Client: The target is a Fis-type helix-turn-helix protein from Zetaproteobacteria, possibly just one domain of it.

Target sequence: MKRILVIEDQTSIREIVSDLLREFELADTVAEADSIEQARQLLADACWDAIITDMSLSDGNILDLIESMQLQGYAFPPILLMSGFLYGESELRARKTGIRHILSKPFVPSKLIDCVQLMLESGRHAK

Starting antibody Fv: VH: EVKLQESGGGLVQPGGSLKLSCATSGFTFRYYALYWVRQTPEKRLEWVAYIRISGGSSYYPDTVKGRFTISRDNAKNTLYLQMSRLKSEDTAMYYCARLADIVGEAYWGQGTTVTVSS VL: DIVLTQSPSSLSASLGDTITITCHASQNITSFLSWYQQKPGNIPKLLIYKASNLATGVPSRFSGSGSGTGFTLTISSLQPEDIATYYCQQNKKREITFGGGTKLEIK

This is the structural model for those sequences.
């Protein structure tokens, strides 16, 4: 059973991503966070099979949260990072945290579906 | 080519009802959440309804809640707005729109005029 | 609801001028603000999304800036075709709201 966490502060986009995951049966459970603080709570309270997250949220950058939790020994599931423009230091930083899946904004819904399918397939092979 | 086309507007008396339709083409309708937005004679723009991708979740501002109902038919690629108990302040141009910012694009229909007058 | 206060409500300027229009949000909307142009008799046309991103086909003399609660649309080198009403719109929340509009006239 796939449990996916969606982290996005823009309400309509967060809802669209969640609805697409359910519509294409990519997740059995979808939880939503609209902030770094809410994401931290959900990551602490449960295990997730994948995370779909925006890079920048109203209360910070997701990479700061990921790095801090990794230093505390947290092992992240596969992460799909949604970002407007990613190059140079930011791209290197994301890669150093182990993020393999990046979706450039803006994107069409079919691209999201394809990226999530690929991410979940890669997670199966890594077992 | 993305295309949205509204129909069903007209002149109606206070307390009356109308059903607007929005025929769409040029995109995969079932992947998108959609809005009805109206423009008043004073040129103010106001949302009046929103429907999520899974047609079971719809939202309204307090000014129309309980009187307006948004619905979608994914098989016909068509969005609807059922308006009831119409008031003079509902007089406006009604647009259907795809405004979810996931793609960095916005598409509006040409609009249909609703006039509520005795 | 998130209230957008747009200023000025009307503006008269000369060809070639640079003008600015401001939009203030009643609460933090991060960068989730769009700008629309509506020419007389036409539907709204998207100019700027996410505060500063130019929509496809929009001339580079249009630009947007801001974050949080304060946002600006700048139009440089005013052209005759820029006669329009300009609206800001937030989509931080699904309950989208619009500014009151700024009517631009060319002297």
């Amino acid at each position: 059973m796939k449990r996916i966490l969606v982290i996005e502060d823009q309400t309509s986009i967060r809802e669209i991503v969640s609805d697409l995951l359910r519509e294409f049966e990519l997740a059995d459970t979808v939880a939503e966070a609209d902030s770094i603080e809410q994401a931290r709570q959900l990551l602490a309270d449960a295990c997730w099979d994948a995370i779909i997250t925006d890079m920048s949220l109203s209360d910070g950058n997701i990479l700061d949260l990921i790095e801090s939790m990794q230093l505390q020994g947290y092992a992240f599931p596969p992460i799909l990072l949604m970002s407007g423009f990613l190059y140079g230091e930011s791209e290197l930083r994301a890669r150093k945290t182990g993020i393999r899946h990046i979706l450039s904004k803006p994107f069409v819904p079919s691209k999201l579906i394809d990226c999530v399918q690929l991410m979940l397939e890669s997670g199966r092979h890594a077992k | 080519e993305v295309k949205l086309q509204e129909s069903g507007g007209g002149l109606v008396q206070p307390g009356g009802s109308l059903k607007l339709s929005c025929a769409t083409s040029g995109f995969t309708f079932r992947y998108y959440a959609l809005y009805w937005v109206r423009q008043t004679p004073e040129k103010r723009l106001e949302w009046v309804a929103y429907i999520r991708i899974s047609g079971g979740s719809s939202y309204y501002p307090d000014t129309v809640k309980g009187r307006f109902t948004i619905s979608r038919d994914n098989a016909k690629n068509t969005l609807y707005l059922q308006m009831s108990r119409l008031k003079s302040e509902d007089t406006a141009m009604y647009y259907c729109a795809r405004l979810a910012d996931i793609v960095g694009e916005a598409y509006w229909g040409q609009g249909t005029t609703v006039t509520v007058s005795s | 609801d998130i209230v957008l206060t747009q200023s000025p409500s009307s503006l008269s300027a000369s060809l070639g001028d640079t003008i600015t229009i401001t939009c203030h949000a009643s609460q933090n909307i991060t960068s989730f603000l769009s700008w629309y142009q509506q020419k007389p008799g036409n539907i709204p046309k998207l100019l700027i999304y996410k505060a500063s991103n130019l929509a496809t086909g929009v001339p580079s003399r249009f630009s947007g800036s801001g974050s949080g609660t304060g946002f600006t649309l700048t139009i440089s080198s005013l052209q005759p075709e820029d006669i329009a009403t300009y609206y800001c719109q937030q989509n931080k929340k699904r309950e989208i709201t619009f500014g009151g509009g700024t009517k631009l006239e060319i002297k």

Consultant: Every structure and effect here is computed by comparing predicted interfaces, and none is measured.

Client: Numbering sequentially along each chain, what does light-chain p.Phe32Tyr do?

Consultant: The modelled interface improves. In CDR-L1, Phe32 rests against the target's loop residues Asp9 and Gln10. Tyrosine keeps that packing and adds a hydrogen bond to Asp9, so its hydroxyl probably suits this polar loop. This mutant becomes the incumbent.

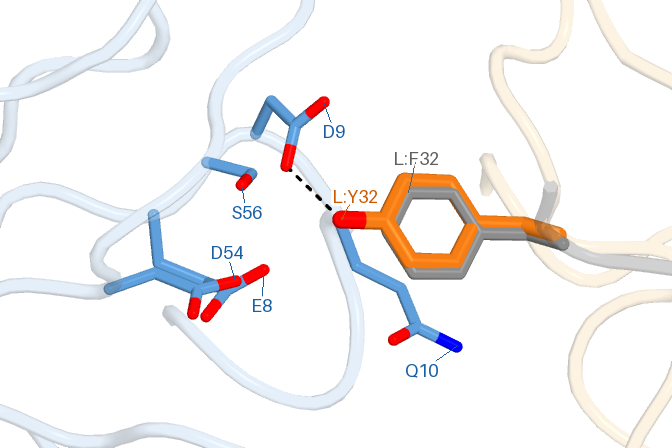
Light-chain p.Phe32Tyr near target Asp9 and Gln10, with the old side chain gray, the new one orange and target residues blue. Each close-up shows one of several predicted models, with close polar atoms joined by dashes; some don't hold up in repeat predictions, and the text doesn't count them.

Client: What about heavy-chain p.Tyr31Glu + p.Arg52Thr with light-chain p.Asn91Ile?

Consultant: Predicted affinity falls sharply, and the model cannot place the antibody reliably. In the incumbent, heavy-chain Tyr31 lies against target Phe24 and Pro109, heavy-chain Arg52 forms salt bridges with Glu15 and Asp19, and light-chain Asn91 hydrogen-bonds to Gln10. Each replacement changes the chemistry of a contact, but their shares of the loss cannot be separated.

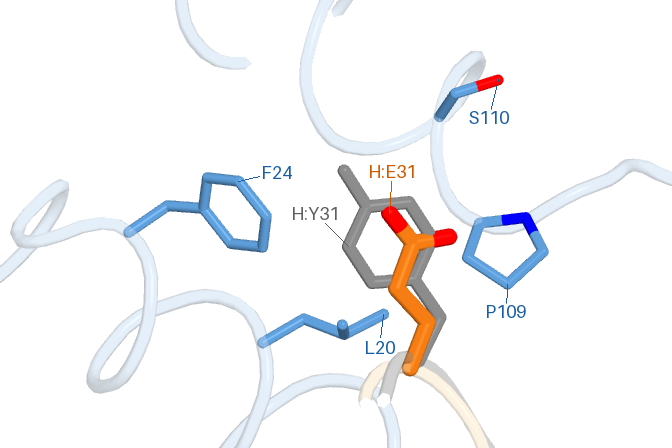
Heavy-chain p.Tyr31Glu, overlaid on the incumbent's pose, near target Phe24 and Pro109.

Client: And heavy-chain p.Val103Ile?

Consultant: Predicted affinity holds about level. Val103 in CDR-H3 touches target Val108, and the larger isoleucine also reaches Phe107, while heavy-chain Arg52 picks up packing against Asp19. The added contact brings no evident benefit, so valine stays.

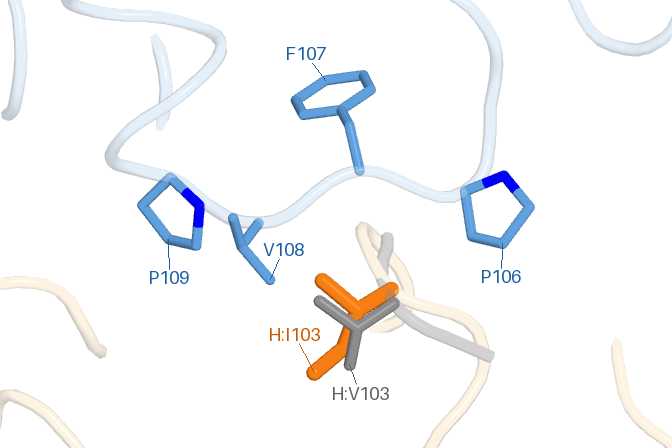
Heavy-chain p.Val103Ile beside target Phe107 and Val108.

Client: How does light-chain p.Tyr32Arg compare?

Consultant: It underperforms in silico. Arginine forms salt bridges with target Glu8, Asp9 and Asp54 and a hydrogen bond to Gln10, but gives up the ring's packing on Asp9 and comes close to the positive Lys105. That repulsion, and the cost of stripping water from charged groups, may outweigh the new pairings.

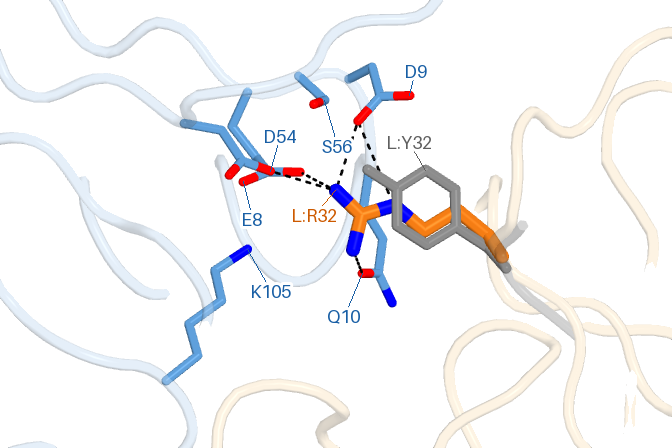
Light-chain p.Tyr32Arg among target Glu8, Asp9, Gln10, Asp54 and Lys105.

Client: What happens with heavy-chain p.Tyr50Arg?

Consultant: The modelled interface deteriorates badly. Tyr50 in CDR-H2 only grazes target Ser12 and Glu15. Arginine pairs with Glu15, but heavy-chain Arg52 loses its own salt bridge there, and Val103 loses contact with target Val108. The new charge seems to displace an established partner.

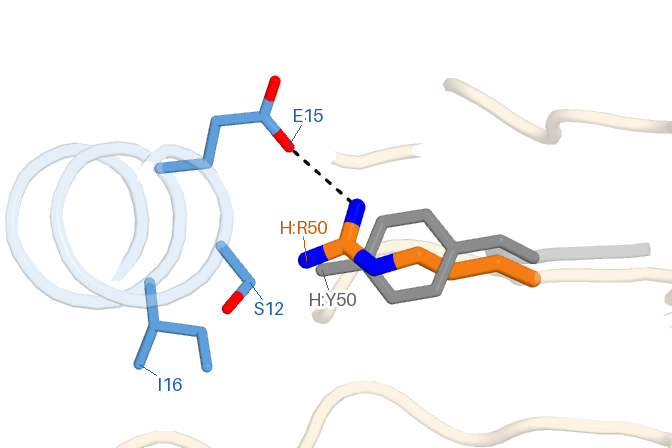
Heavy-chain p.Tyr50Arg near target Ser12, Glu15 and Ile16.

Client: And light-chain p.Tyr49Trp?

Consultant: By the model, it is about as likely to bind as the incumbent. This framework tyrosine brushes target Pro106, and tryptophan's larger ring settles against it. Light-chain Lys92 also gains packing on Asp9, but the closer contact yields no clear advantage, and the edit is dropped.

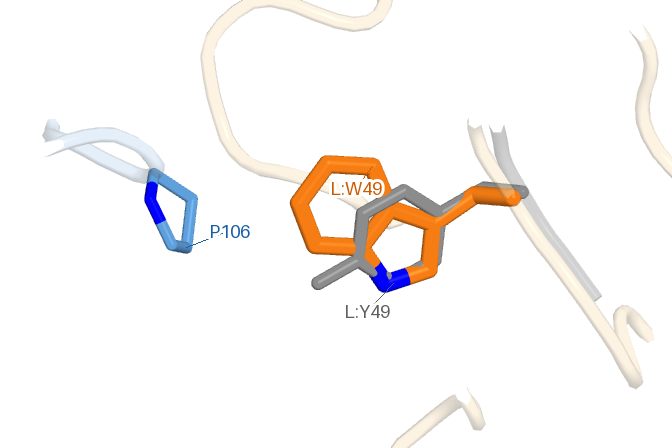
Light-chain p.Tyr49Trp beside target Pro106.

Client: What does heavy-chain p.Ser54Gln do?

Consultant: Predicted affinity falls. Ser54 in CDR-H2 hardly reaches target Glu23, whereas glutamine lies against Asp19 and hydrogen-bonds to its backbone. These contacts do not explain the decline.

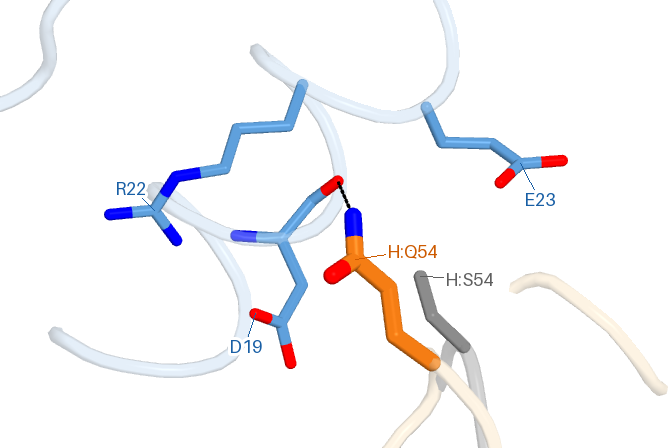
Heavy-chain p.Ser54Gln near target Asp19, Arg22 and Glu23.

Client: How about heavy-chain p.Tyr32Gln + p.Tyr50Phe with light-chain p.Arg94Lys?

Consultant: This mutant is far less likely to bind, by the model, which finds no dependable arrangement for the complex. Heavy-chain Tyr32 loses the ring that rests on target Pro109, and Tyr50 loses its hydroxyl near Ser12 and Glu15. Light-chain Arg94, which touches Thr11 and pairs with Glu15, keeps its charge as lysine but changes shape. No single edit can be blamed.

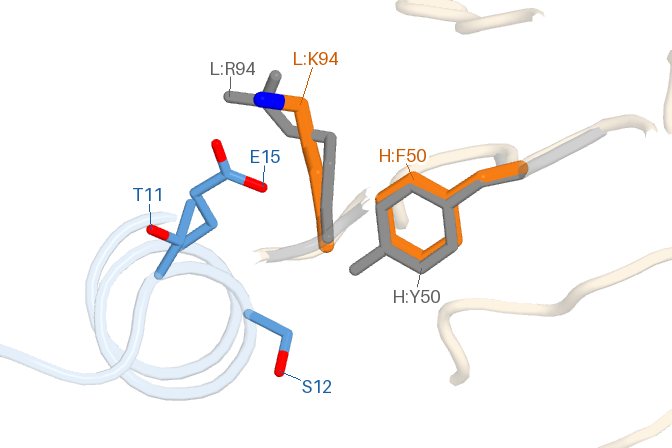
Light-chain p.Arg94Lys and heavy-chain p.Tyr50Phe, overlaid on the incumbent's pose, near target Thr11, Ser12 and Glu15.

Client: And heavy-chain p.Val103Thr?

Consultant: It outperforms in silico and becomes the incumbent. Threonine has nearly valine's shape, with a hydroxyl replacing a methyl, and touches target Val108 as before. The contacts leave the gain unexplained, though the neutral isoleucine result also suggests that this position does not reward greater hydrophobicity.

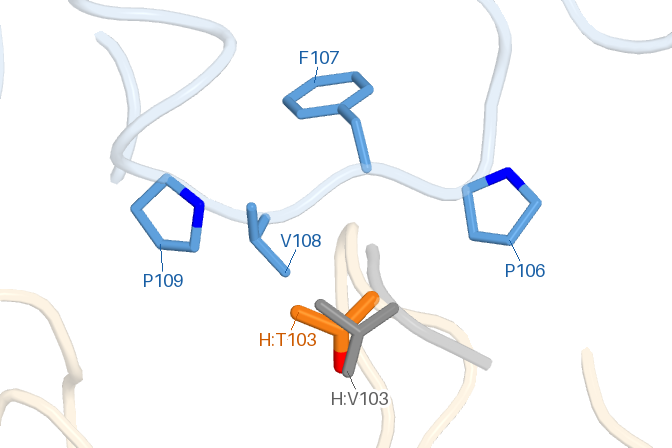
Heavy-chain p.Val103Thr beside target Phe107, Val108 and Pro109.

Client: What about heavy-chain p.Ser54Leu?

Consultant: The modelled interface is essentially no better or worse. Serine now just skims target Asp19, while leucine leans on Glu23. Light-chain Thr30 gains a hydrogen bond to Asp9, but light-chain Lys92 loses its salt bridge there, and heavy-chain Tyr31 slips off Ser110 and Ile113. These shifts may cancel, and serine stays.

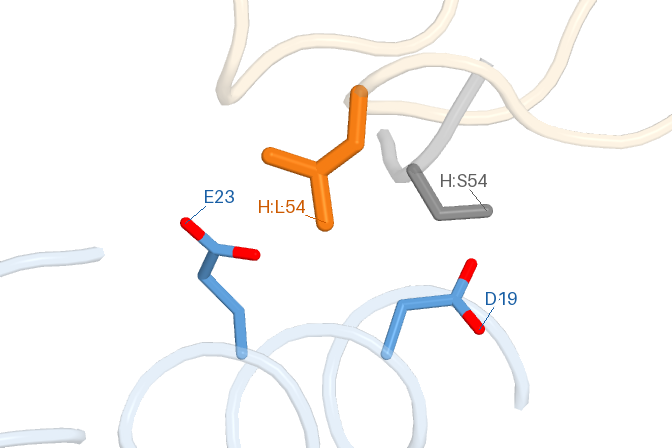
Heavy-chain p.Ser54Leu near target Asp19 and Glu23.

Client: How does light-chain p.Tyr32Arg fare now that heavy-chain Thr103 is present?

Consultant: Predicted affinity drops steeply. Arginine again trades tyrosine's packing on target Asp9 for salt bridges with Glu8, Asp9 and Asp54, close to the like-charged Lys105. Heavy-chain Tyr31 also loses Ser110 and Ile113. Both backgrounds suggest that a neutral, hydrogen-bonding ring suits this acidic spot better than arginine does.

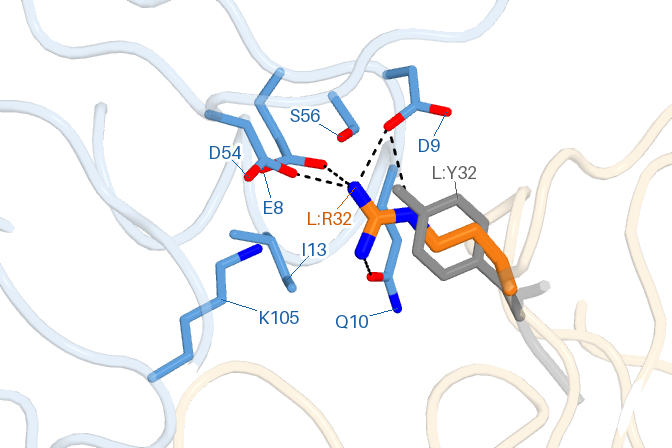
Light-chain p.Tyr32Arg among target Glu8, Asp9, Gln10, Asp54 and Lys105.

Client: And heavy-chain p.Tyr31Leu + p.Ser54Leu + p.Ile102Phe?

Consultant: The modelled interface improves, and all three edits enter the incumbent. In CDR-H3, Phe102 keeps isoleucine's contacts with target Ile13 and Phe107, including the backbone hydrogen bond to Phe107, and extends to Ile16, Val17 and Leu112. Leu31 in CDR-H1 holds Phe24 and Pro109 but gives up Ser110 and Ile113, and Leu54 rests on Glu23. Light-chain Lys92 exchanges its salt bridge with Asp9 for packing.

Fuller filling of the hydrophobic pocket by Phe102 is a plausible cause, since Leu54 alone makes little difference, but no mutant separates it from Leu31.

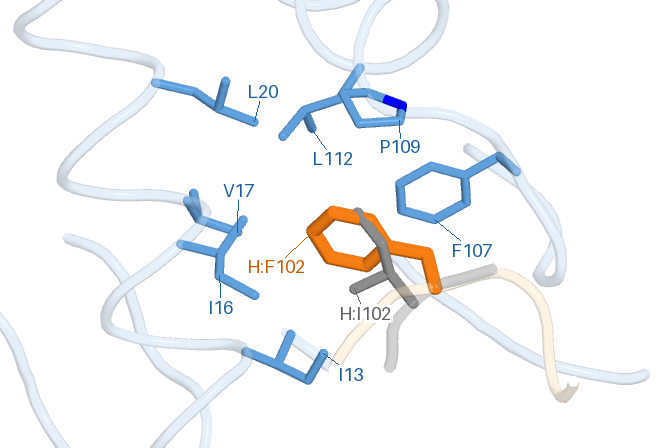
Heavy-chain p.Ile102Phe among target Ile13, Ile16, Val17, Phe107 and Leu112.

Client: What does light-chain p.Asn28Leu do?

Consultant: It performs on a par with the incumbent in silico. Asn28 in CDR-L1 has only a glancing contact with target Ser58, and leucine makes no lasting contact at all. The position appears peripheral, and asparagine stays.

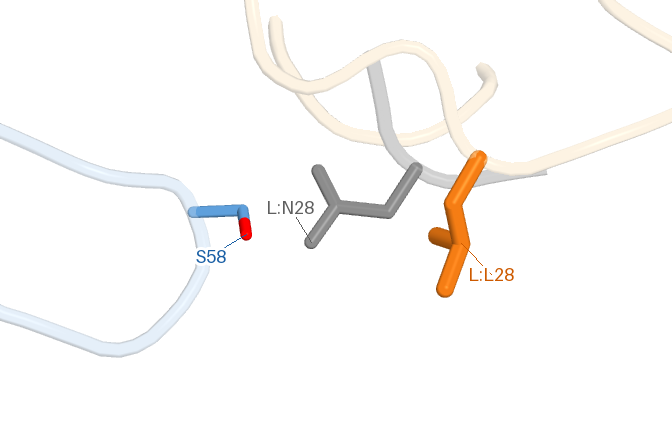
Light-chain p.Asn28Leu near target Ser58.

Client: And light-chain p.Arg94Phe?

Consultant: The mutant is much less likely to bind, by the model. Arg94 in CDR-L3 forms a salt bridge with target Glu15, while phenylalanine merely brushes Thr11, Ser12 and Glu15. Light-chain Lys92 also loses its packing on Asp9. An uncharged ring probably cannot replace the ion pair on this polar surface.

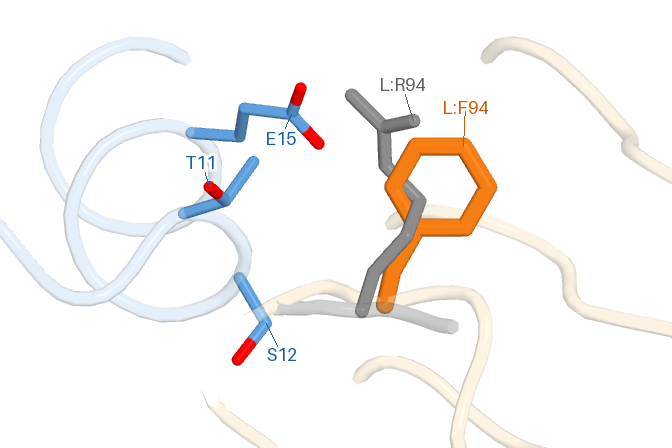
Light-chain p.Arg94Phe near target Thr11, Ser12 and Glu15.

Client: What about heavy-chain p.Ile53Phe?

Consultant: It underperforms by a wide margin in silico. Ile53 in CDR-H2 nestles against Ile16, Asp19 and Leu20 on a target helix. Phenylalanine keeps Asp19 and Leu20 but trades the hydrophobic Ile16 for the charged Glu23, suggesting that the ring fits less well than the compact, branched side chain.

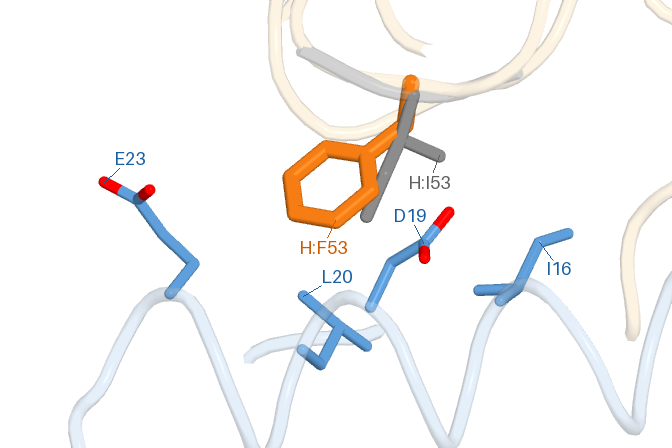
Heavy-chain p.Ile53Phe beside target Ile16, Asp19, Leu20 and Glu23.

Client: Which design comes out best?

Consultant: The one with light-chain p.Phe32Tyr and heavy-chain p.Tyr31Leu + p.Ile102Phe + p.Val103Thr + p.Ser54Leu. It far outperforms the starting antibody in silico, and its interface is confidently modelled.

Final sequence: VH: EVKLQESGGGLVQPGGSLKLSCATSGFTFRLYALYWVRQTPEKRLEWVAYIRILGGSSYYPDTVKGRFTISRDNAKNTLYLQMSRLKSEDTAMYYCARLADFTGEAYWGQGTTVTVSS VL: DIVLTQSPSSLSASLGDTITITCHASQNITSYLSWYQQKPGNIPKLLIYKASNLATGVPSRFSGSGSGTGFTLTISSLQPEDIATYYCQQNKKREITFGGGTKLEIK

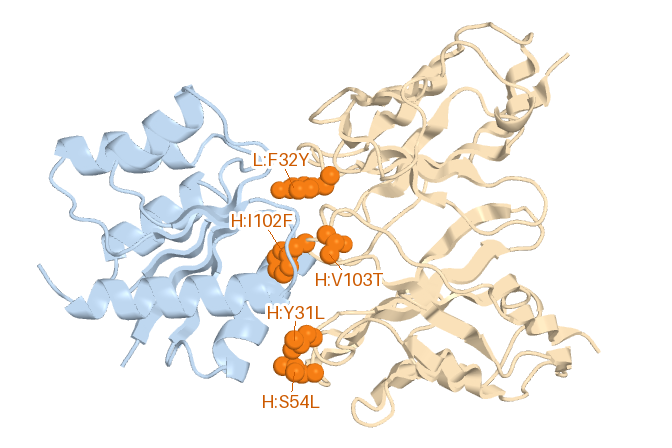
The final complex, with the target pale blue, the antibody pale orange and side chains that differ from the start as orange spheres.

Client: So what does this target want from a binder?

Consultant: The predictions favor hydrophobic side chains matched to its nonpolar surface. Heavy-chain Phe102 fills the pocket of Ile13, Ile16, Val17, Phe107 and Leu112, while branched Ile53 covers Ile16 and Leu20. Heavy-chain Leu31 and Tyr32 meet the patch around Phe24 and Pro109, and position 103 does best with small, polar threonine.

Along the acidic helix, they favor keeping the existing arginines: light-chain Arg94 at Glu15, heavy-chain Arg52 at Glu15 and Asp19, and heavy-chain Arg30 at Glu23. Around Asp9 they favor light-chain Tyr32, which packs there and, in the final model, hydrogen-bonds to Glu8, Asp9 and Asp54. The backbones of light-chain Asn91 and Lys92 hold Gln10 and Thr11.

They argue against arginine at light-chain 32 or heavy-chain 50, phenylalanine at heavy-chain 53 or light-chain 94, and glutamine at heavy-chain 54. Extra salt bridges or packing at the rim do not by themselves raise predicted affinity.